# A minibinder interface on the transcriptional regulator PhoB

The binder covers a surface of PhoB, a transcriptional regulator from Methanoregulaceae, where a helix presents hydrophobic side chains bordered by charged ones, next to a proline-containing loop. All structures and binding outcomes described here come from computation, not measurement.

Target sequence, possibly one domain of the protein: MVTISIIDDDSYIVEIFTLTFERAGYSVLSYTDPLHALRDLPGHNPCLIILDLMMTPITGLQFLDRWKTLDPPRSVPVVILSAWDVSPADREKYAREITRIIRKPVLPKALLGIVRELCPAGQDTESPL

Starting binder: HIPTLRDVVLDFLDELDRALDENSSSSEERKREIYLRLLAGYMPKAAQAERNVAAARGGLPPQ

Predicted structure:
Amino acid sequence: MVTISIIDDDSYIVEIFTLTFERAGYSVLSYTDPLHALRDLPGHNPCLIILDLMMTPITGLQFLDRWKTLDPPRSVPVVILSAWDVSPADREKYAREITRIIRKPVLPKALLGIVRELCPAGQDTESPL
Amino acid sequence: HIPTLRDVVLDFLDELDRALDENSSSSEERKREIYLRLLAGYMPKAAQAERNVAAARGGLPPQ
């Protein structure tokens, strides 16, 4: 089962998207605390991270600062949800980490469409070795 | 019984799906307004937060 991670400190938004993805056949790792996500996600292998920018106690960009320094480096696609414009300087600084930026508000099925594009459902990749 | 957050969200998603189906030819802007209106009925604090952030910070340009 393909796992999607969502990091957003609004519990209503997290539940809306979690149920949207679960009904479509995805497993979901949801976090309302970005510091907990930094500690926990390295132990998992999500296909995609959906990351809100305006969070407490750290922002989504501060999350990316720490995420990009992990050893070994993670290549998981990151989709940003933001009500805020991401400055050209920030887009350049995080160009290697950010796969896509989506403006809020976003329809749940529109976001599901992007998830399906990046992480087709029903693919359970097991190495036979 | 007081419905759980999950129960409220499931009802919201079912109603949203029906409303978007009935408005499938509508613009994306109108579909977002339907979403925000239904969200306000089910989860008023979440809907207000989404409207405030979108309006204030460039989810759309000011006029």
């Amino acid at each position: 089962m393909v796992t999607i991670s969502i990091i957003d400190d609004d519990s209503y938004i997290v539940e809306i998207f979690t149920l949207t993805f679960e009904r479509a056949g995805y497993s979901v790792l949801s976090y309302t605390d970005p510091l907990h996500a930094l500690r926990d996600l390295p132990g998992h292998n999500p296909c995609l991270i959906i990351l809100d920018l305006m969070m407490t106690p750290i922002t989504g960009l501060q999350f990316l600062d720490r995420w990009k320094t992990l050893d070994p480096p993670r290549s998981v696609p990151v989709v940003i949800l933001s009500a805020w414009d991401v400055s050209p300087a920030d887009r350049e600084k995080y160009a290697r980490e950010i796969t896509r930026i989506i403006r809020k508000p976003v329809l749940p099925k529109a976001l599901l469409g992007i998830v399906r594009e990046l992480c087709p459902a029903g693919q359970d990749t097991e190495s036979p070795l | 019984h007081i419905p759980t957050l999950r129960d409220v969200v499931l009802d919201f998603l079912d109603e949203l799906d029906r409303a978007l189906d009935e408005n499938s030819s509508s613009s994306e802007e109108r579909k977002r307004e339907i979403y925000l209106r239904l969200l306000a009925g089910y989860m008023p604090k979440a809907a207000q937060a989404e409207r405030n952030v979108a309006a204030a910070r460039g989810g759309l340009p000011p006029q």

The binder's first helix lies along target Tyr12, Glu15, Ile16 and Leu19, with Glu22 and Arg23 at the border. Its second helix meets target Pro105, Leu107 and Pro108 and also reaches Tyr12. Each design makes one binder substitution in the working design, the best so far.

## The first helix and its charged border

The substitution p.Leu5Arg is predicted to be harmless. Binder Leu5 rests against target Tyr12 and Glu15. Arginine keeps the tyrosine contact, forms a salt bridge with Glu15 and hydrogen-bonds to target Ser11, but brings no net gain and is not kept.

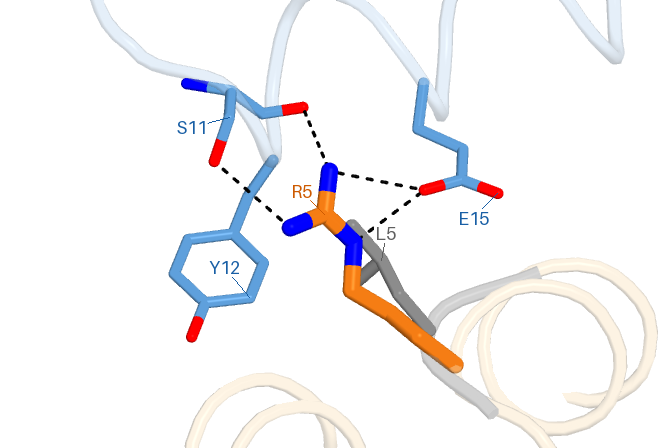
The p.Leu5Arg site, with the old side chain gray, the new one orange and target Ser11, Tyr12 and Glu15 blue. Here and below, any dashes link polar atoms that lie close in one sampled model; the text goes by what most predictions agree on, which may be fewer bonds.

With p.Arg6Lys, predicted binding is essentially unchanged. Lysine still touches target Leu19 but loses arginine's salt bridges to Glu15 and Glu22, and binder Asp14 parts from target Arg23. New second-helix contacts with target Tyr12, Ile13 and Val106 may compensate. The working design retains Arg6.

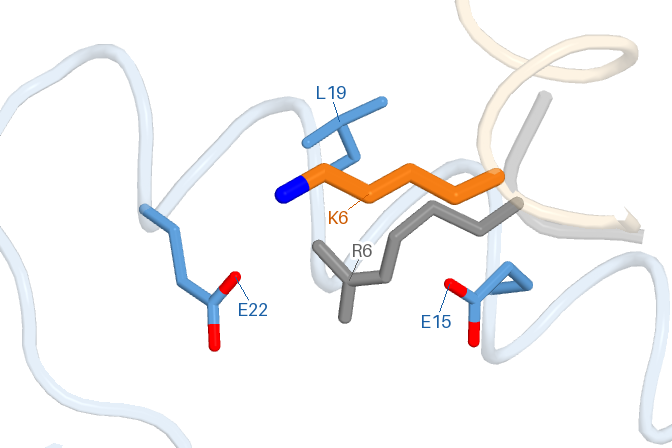
The p.Arg6Lys site with target Glu15, Leu19 and Glu22.

The design carrying p.Asp17Lys outperforms the start in silico and becomes the working design. Aspartate forms salt bridges with target Arg23 and Lys109, whereas lysine has no steady partner. Meanwhile, binder Tyr35 gains contact with target Val106, and binder Leu39 with target Ile13. The benefit may be indirect, although those contacts also appear with p.Arg6Lys without a gain.

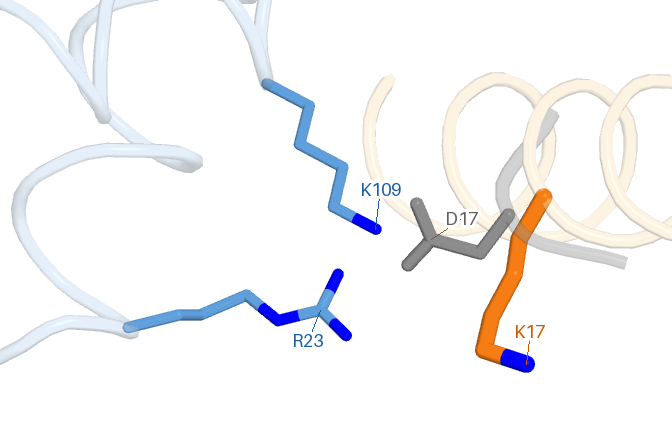
The p.Asp17Lys site with target Arg23 and Lys109.

Predicted affinity decreases sharply with p.Leu13Val. Binder Leu13 lies against target Leu19, and the valine variant cannot be placed reliably. The shorter, β-branched valine probably fails to span the gap, and it is also less suited to a helix.

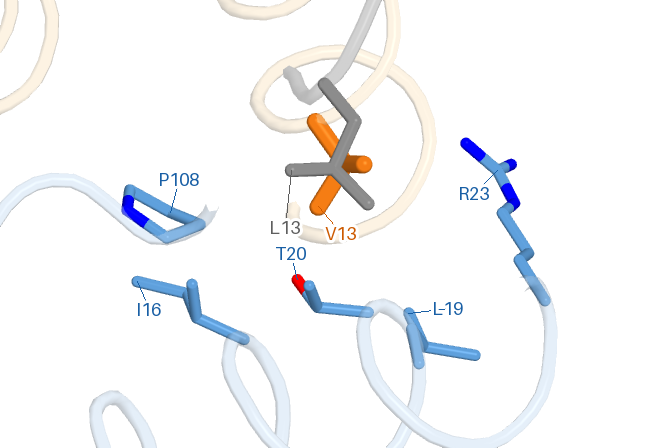
The p.Leu13Val site with target Ile16, Leu19, Thr20, Arg23 and Pro108.

## The second helix at target Pro105 and Tyr12

Predicted binding is reduced by p.Leu36Met. Leucine and methionine both touch target Pro105, so the contacts do not explain the loss; the more flexible methionine may cost more to hold in place.

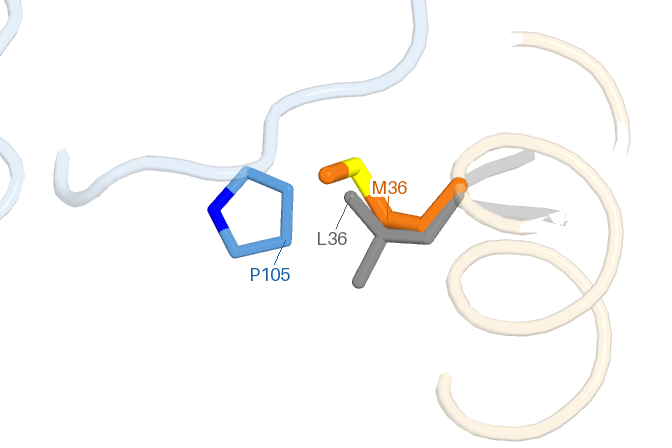
The p.Leu36Met site with target Pro105.

The p.Ala46Leu design performs about as well as the working design in silico. Either side chain meets target Tyr12. Binder Ala47 gains a backbone hydrogen bond to that tyrosine, perhaps offsetting lost contacts with target Val106 and Ile13. Alanine stays.

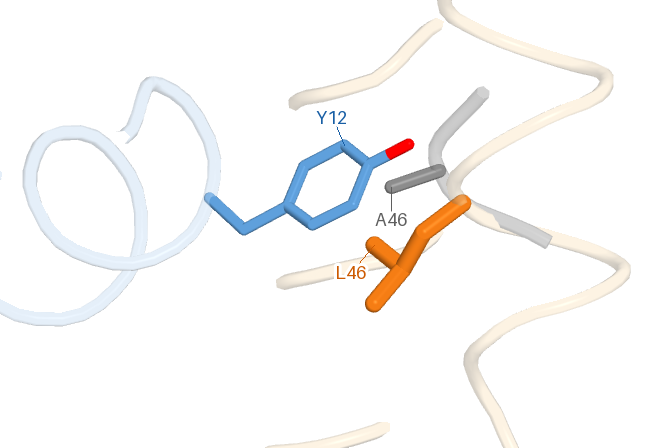
The p.Ala46Leu site with target Tyr12.

## Along the target helix

The substitution p.Arg6Asn is predicted to be very harmful. In the working design, Arg6 leans on target Leu19 and pairs with Glu22; with asparagine, no dependable binding arrangement emerges. Given the earlier tolerance of lysine, this position seems to need length, positive charge or both.

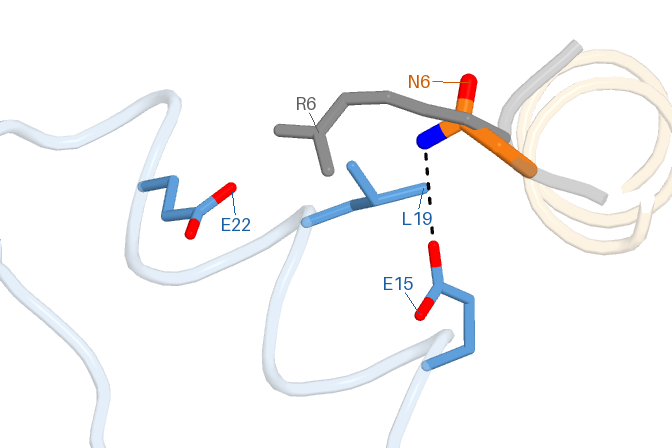
The p.Arg6Asn site with target Glu15, Leu19 and Glu22.

Applied again, now alongside binder Lys17, p.Leu5Arg greatly reduces predicted binding. Arginine again reaches target Ser11 in addition to leucine's partners, Tyr12 and Glu15, but the second helix loses contact with target Val106 and Ile13. The local interactions look much as before, so the cost may lie in how the whole binder sits.

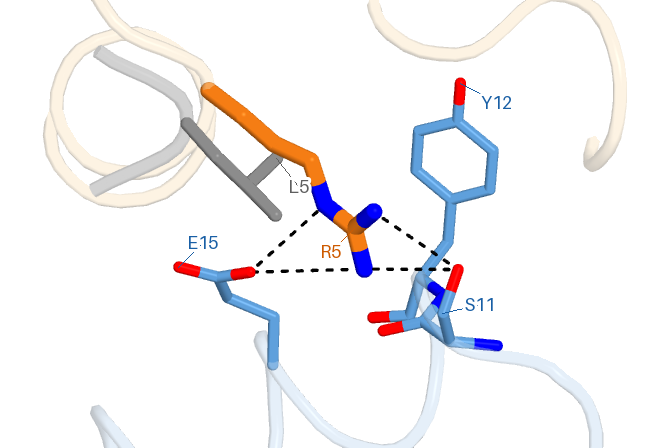
The p.Leu5Arg site with target Ser11, Tyr12 and Glu15.

The p.Phe12Tyr design underperforms badly in silico. Binder Phe12 presses against target Ile16, and the variant's position on the target is uncertain. The added hydroxyl plausibly enters a nonpolar space with no hydrogen-bond partner.

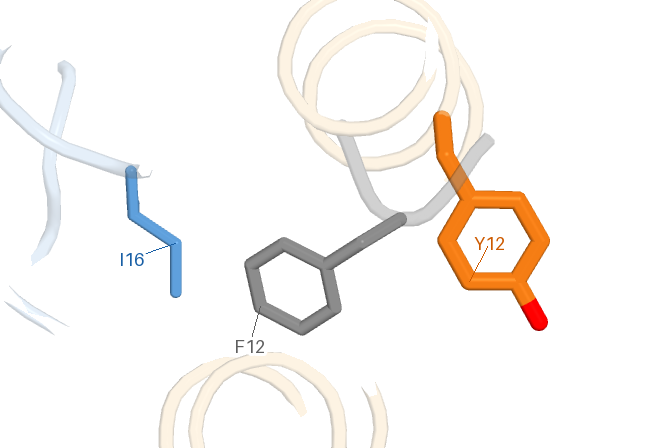
The p.Phe12Tyr variant laid onto the earlier design's pose, with target Ile16.

Predicted affinity falls steeply with p.Val9His. Binder Val9 nestles among target Glu15, Ile16 and Leu19, whereas histidine yields no convincing complex. Its ring is probably too large for this site.

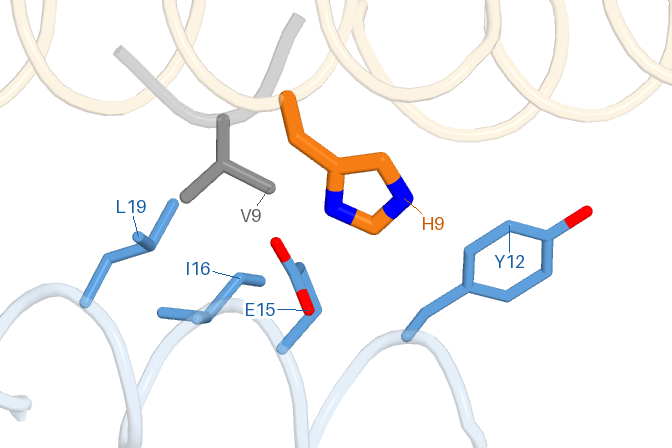
The p.Val9His site with target Tyr12, Glu15, Ile16 and Leu19.

## The edge near target Leu107

In the second helix, p.Glu28Asp is predicted to be harmful. Glutamate only grazes target Leu107, aspartate makes no lasting contact, and the contacts with target Val106 and Ile13 disappear. Aspartate's lower helix propensity may unsettle this part of the binder.

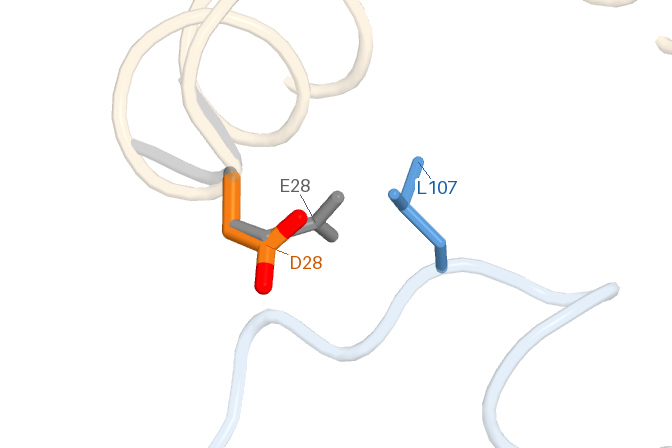
The p.Glu28Asp site with target Leu107.

With p.Leu20Tyr in the first helix, predicted binding is much reduced. Leucine merely brushes target Leu107, yet the tyrosine variant has no reliable placement. So slight a contact does not explain the loss, though the larger ring might crowd the target or the binder's own fold.

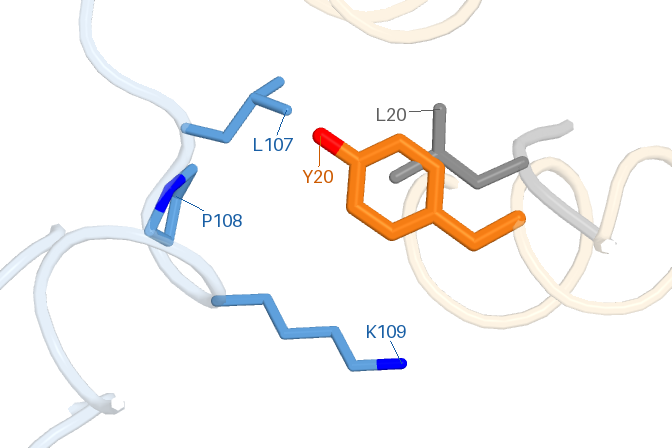
The p.Leu20Tyr site with target Leu107, Pro108 and Lys109.

## The centre and its polar margins

Predicted affinity increases greatly with p.Val9Thr, which joins Lys17 in the working design. Threonine touches target Glu15, Ile16 and Leu19 just as valine does, so the contacts leave the gain unexplained. Unlike histidine, it preserves valine's size and shape, and its hydroxyl may suit a site bordered by glutamate.

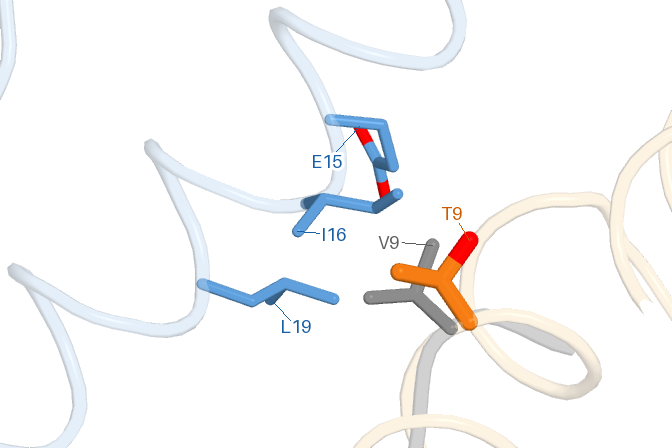
The p.Val9Thr site with target Glu15, Ile16 and Leu19.

The p.Arg32Ile design underperforms by a wide margin in silico. Isoleucine keeps arginine's contact with target Pro105, but binder Tyr35 loses its own. Binder Arg6 also loses its salt bridge to target Glu15, and binder Met43 leaves target Ile13. These scattered losses suggest that a branched side chain here shifts the binder.

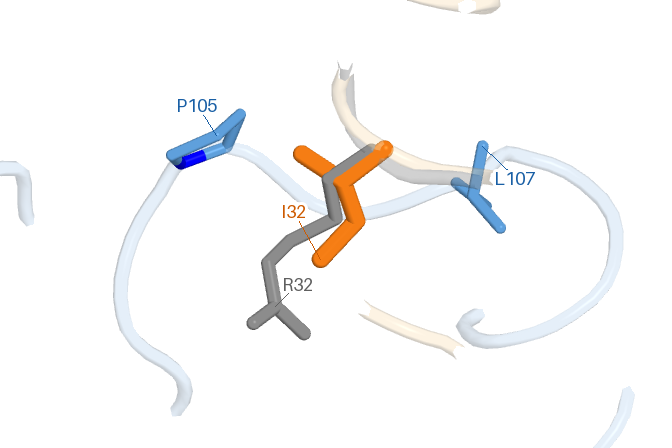
The p.Arg32Ile site with target Pro105 and Leu107.

Predicted binding is improved by p.Met43Arg, and the substitution is carried forward. Methionine lies against target Tyr12 and Ile13; arginine instead forms a salt bridge with Asp10 in a target loop. The charge pairing appears to outweigh the lost packing, including that of binder Ala47 against target Tyr12.

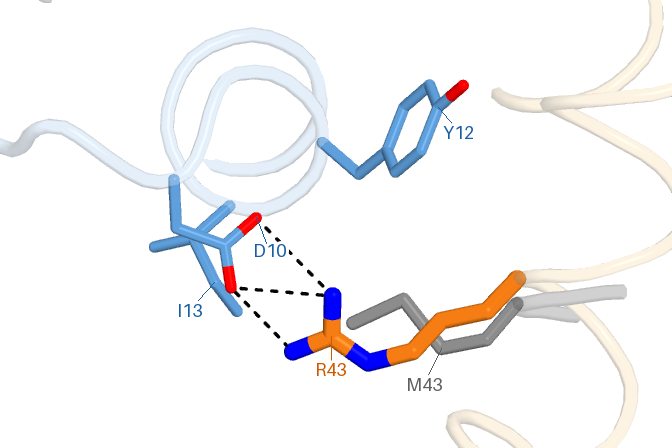
The p.Met43Arg site with target Asp10, Tyr12 and Ile13.

The reversion p.Lys17Asp leaves predicted affinity about level. Where lysine has no steady contact, aspartate pairs with target Lys109, and binder Leu20 settles against target Leu107. Lysine stays, but its earlier advantage is not evident once the binder carries Thr9 and Arg43.

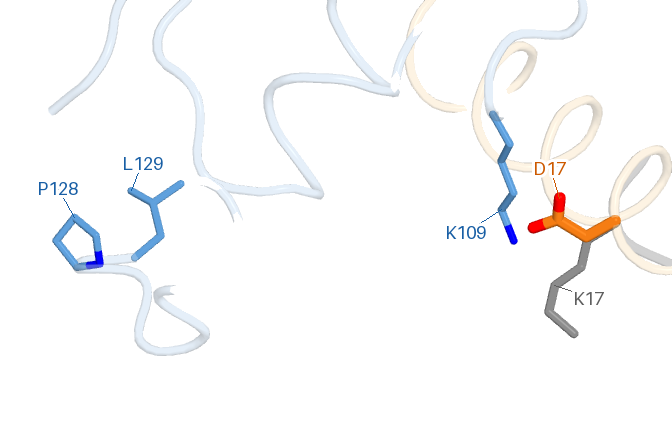
The p.Lys17Asp site with target Lys109, Pro128 and Leu129.

## The packing face of the second helix

A large decrease in predicted affinity follows p.Leu39Tyr. Leucine contacts target Ile13, and tyrosine reaches Ile16 as well, so lost contact is not the explanation. A bulky ring with a polar tip may fit poorly against these aliphatic residues.

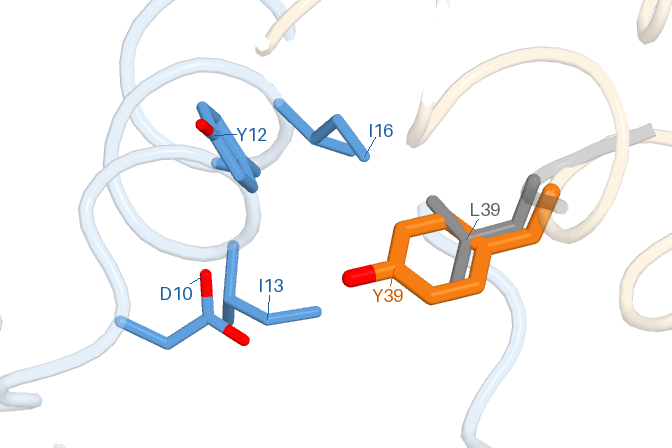
The p.Leu39Tyr site with target Asp10, Tyr12, Ile13 and Ile16.

The substitution p.Tyr35Phe is predicted to be harmless. Phenylalanine keeps tyrosine's contacts with target Pro105, Leu107 and Pro108 and adds Val106, suggesting that the ring matters more than the hydroxyl. The working design keeps tyrosine.

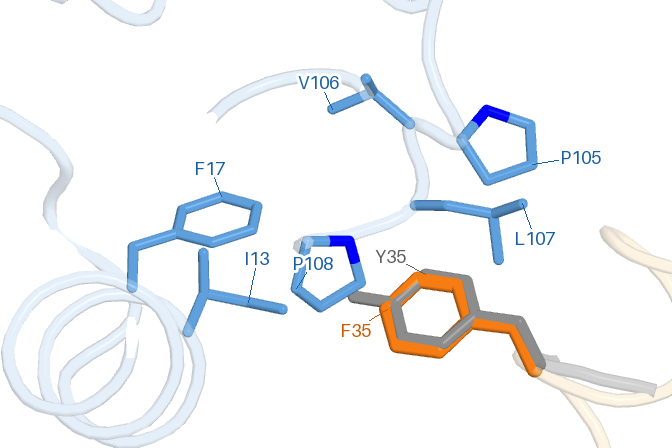
The p.Tyr35Phe site with target Pro105, Val106, Leu107 and Pro108.

In a binder that now has Thr9 and Arg43, p.Ala46Leu strongly reduces predicted binding. Leucine, like alanine, touches target Tyr12, and binder Glu50 gains a hydrogen bond to target Ser11. However, binder Leu39 and Tyr42 lose contact with target Ile13 and Ile16, respectively. Bulk that was tolerated earlier may now lift the second helix.

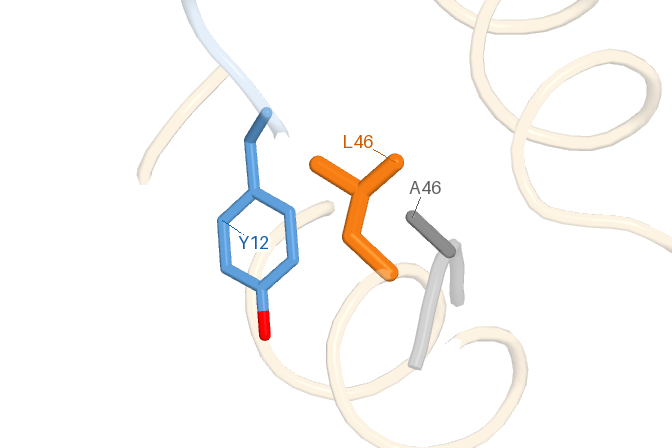
The p.Ala46Leu site with target Tyr12.

## The whole interface

The best design combines p.Val9Thr, p.Asp17Lys and p.Met43Arg. It far outperforms the start in silico, and its interface is predicted with confidence.

Final binder: HIPTLRDVTLDFLDELKRALDENSSSSEERKREIYLRLLAGYRPKAAQAERNVAAARGGLPPQ

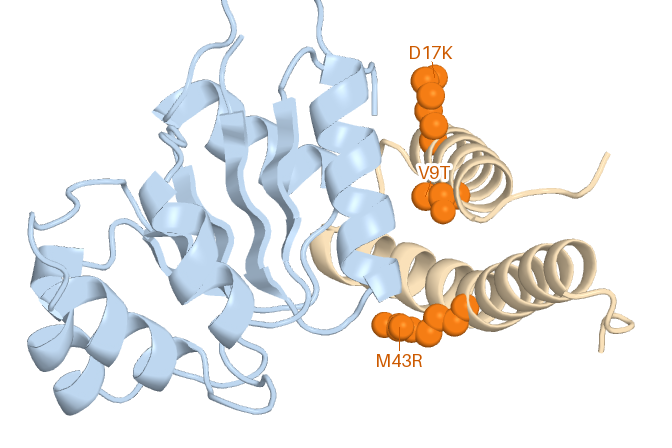
The final complex, with the target pale blue, the binder pale orange and side chains that differ from the start as orange spheres.

Against target Ile13, Ile16 and Leu19, the predictions favor closely fitted binder side chains: a compact threonine at 9, phenylalanine at 12, and leucines at 13 and 39. Over target Pro105 to Pro108, they favor an aromatic ring at binder position 35, supported by Arg32 and Leu36. The acidic border suits long, positive binder side chains, with arginine at 43 facing target Asp10 and arginine (or, in the starting background, lysine) at 6 near target Glu15 and Glu22. Binder position 17 does not appear to need a salt bridge.

On the binder, the predictions argue against shortening residues 6, 13 or 28, and against histidine at 9, isoleucine at 32, methionine at 36 and tyrosine at 12, 20 or 39. Arginine at 5 and leucine at 46 are also best avoided, since each is predicted to be harmless in one background and very harmful in a later one.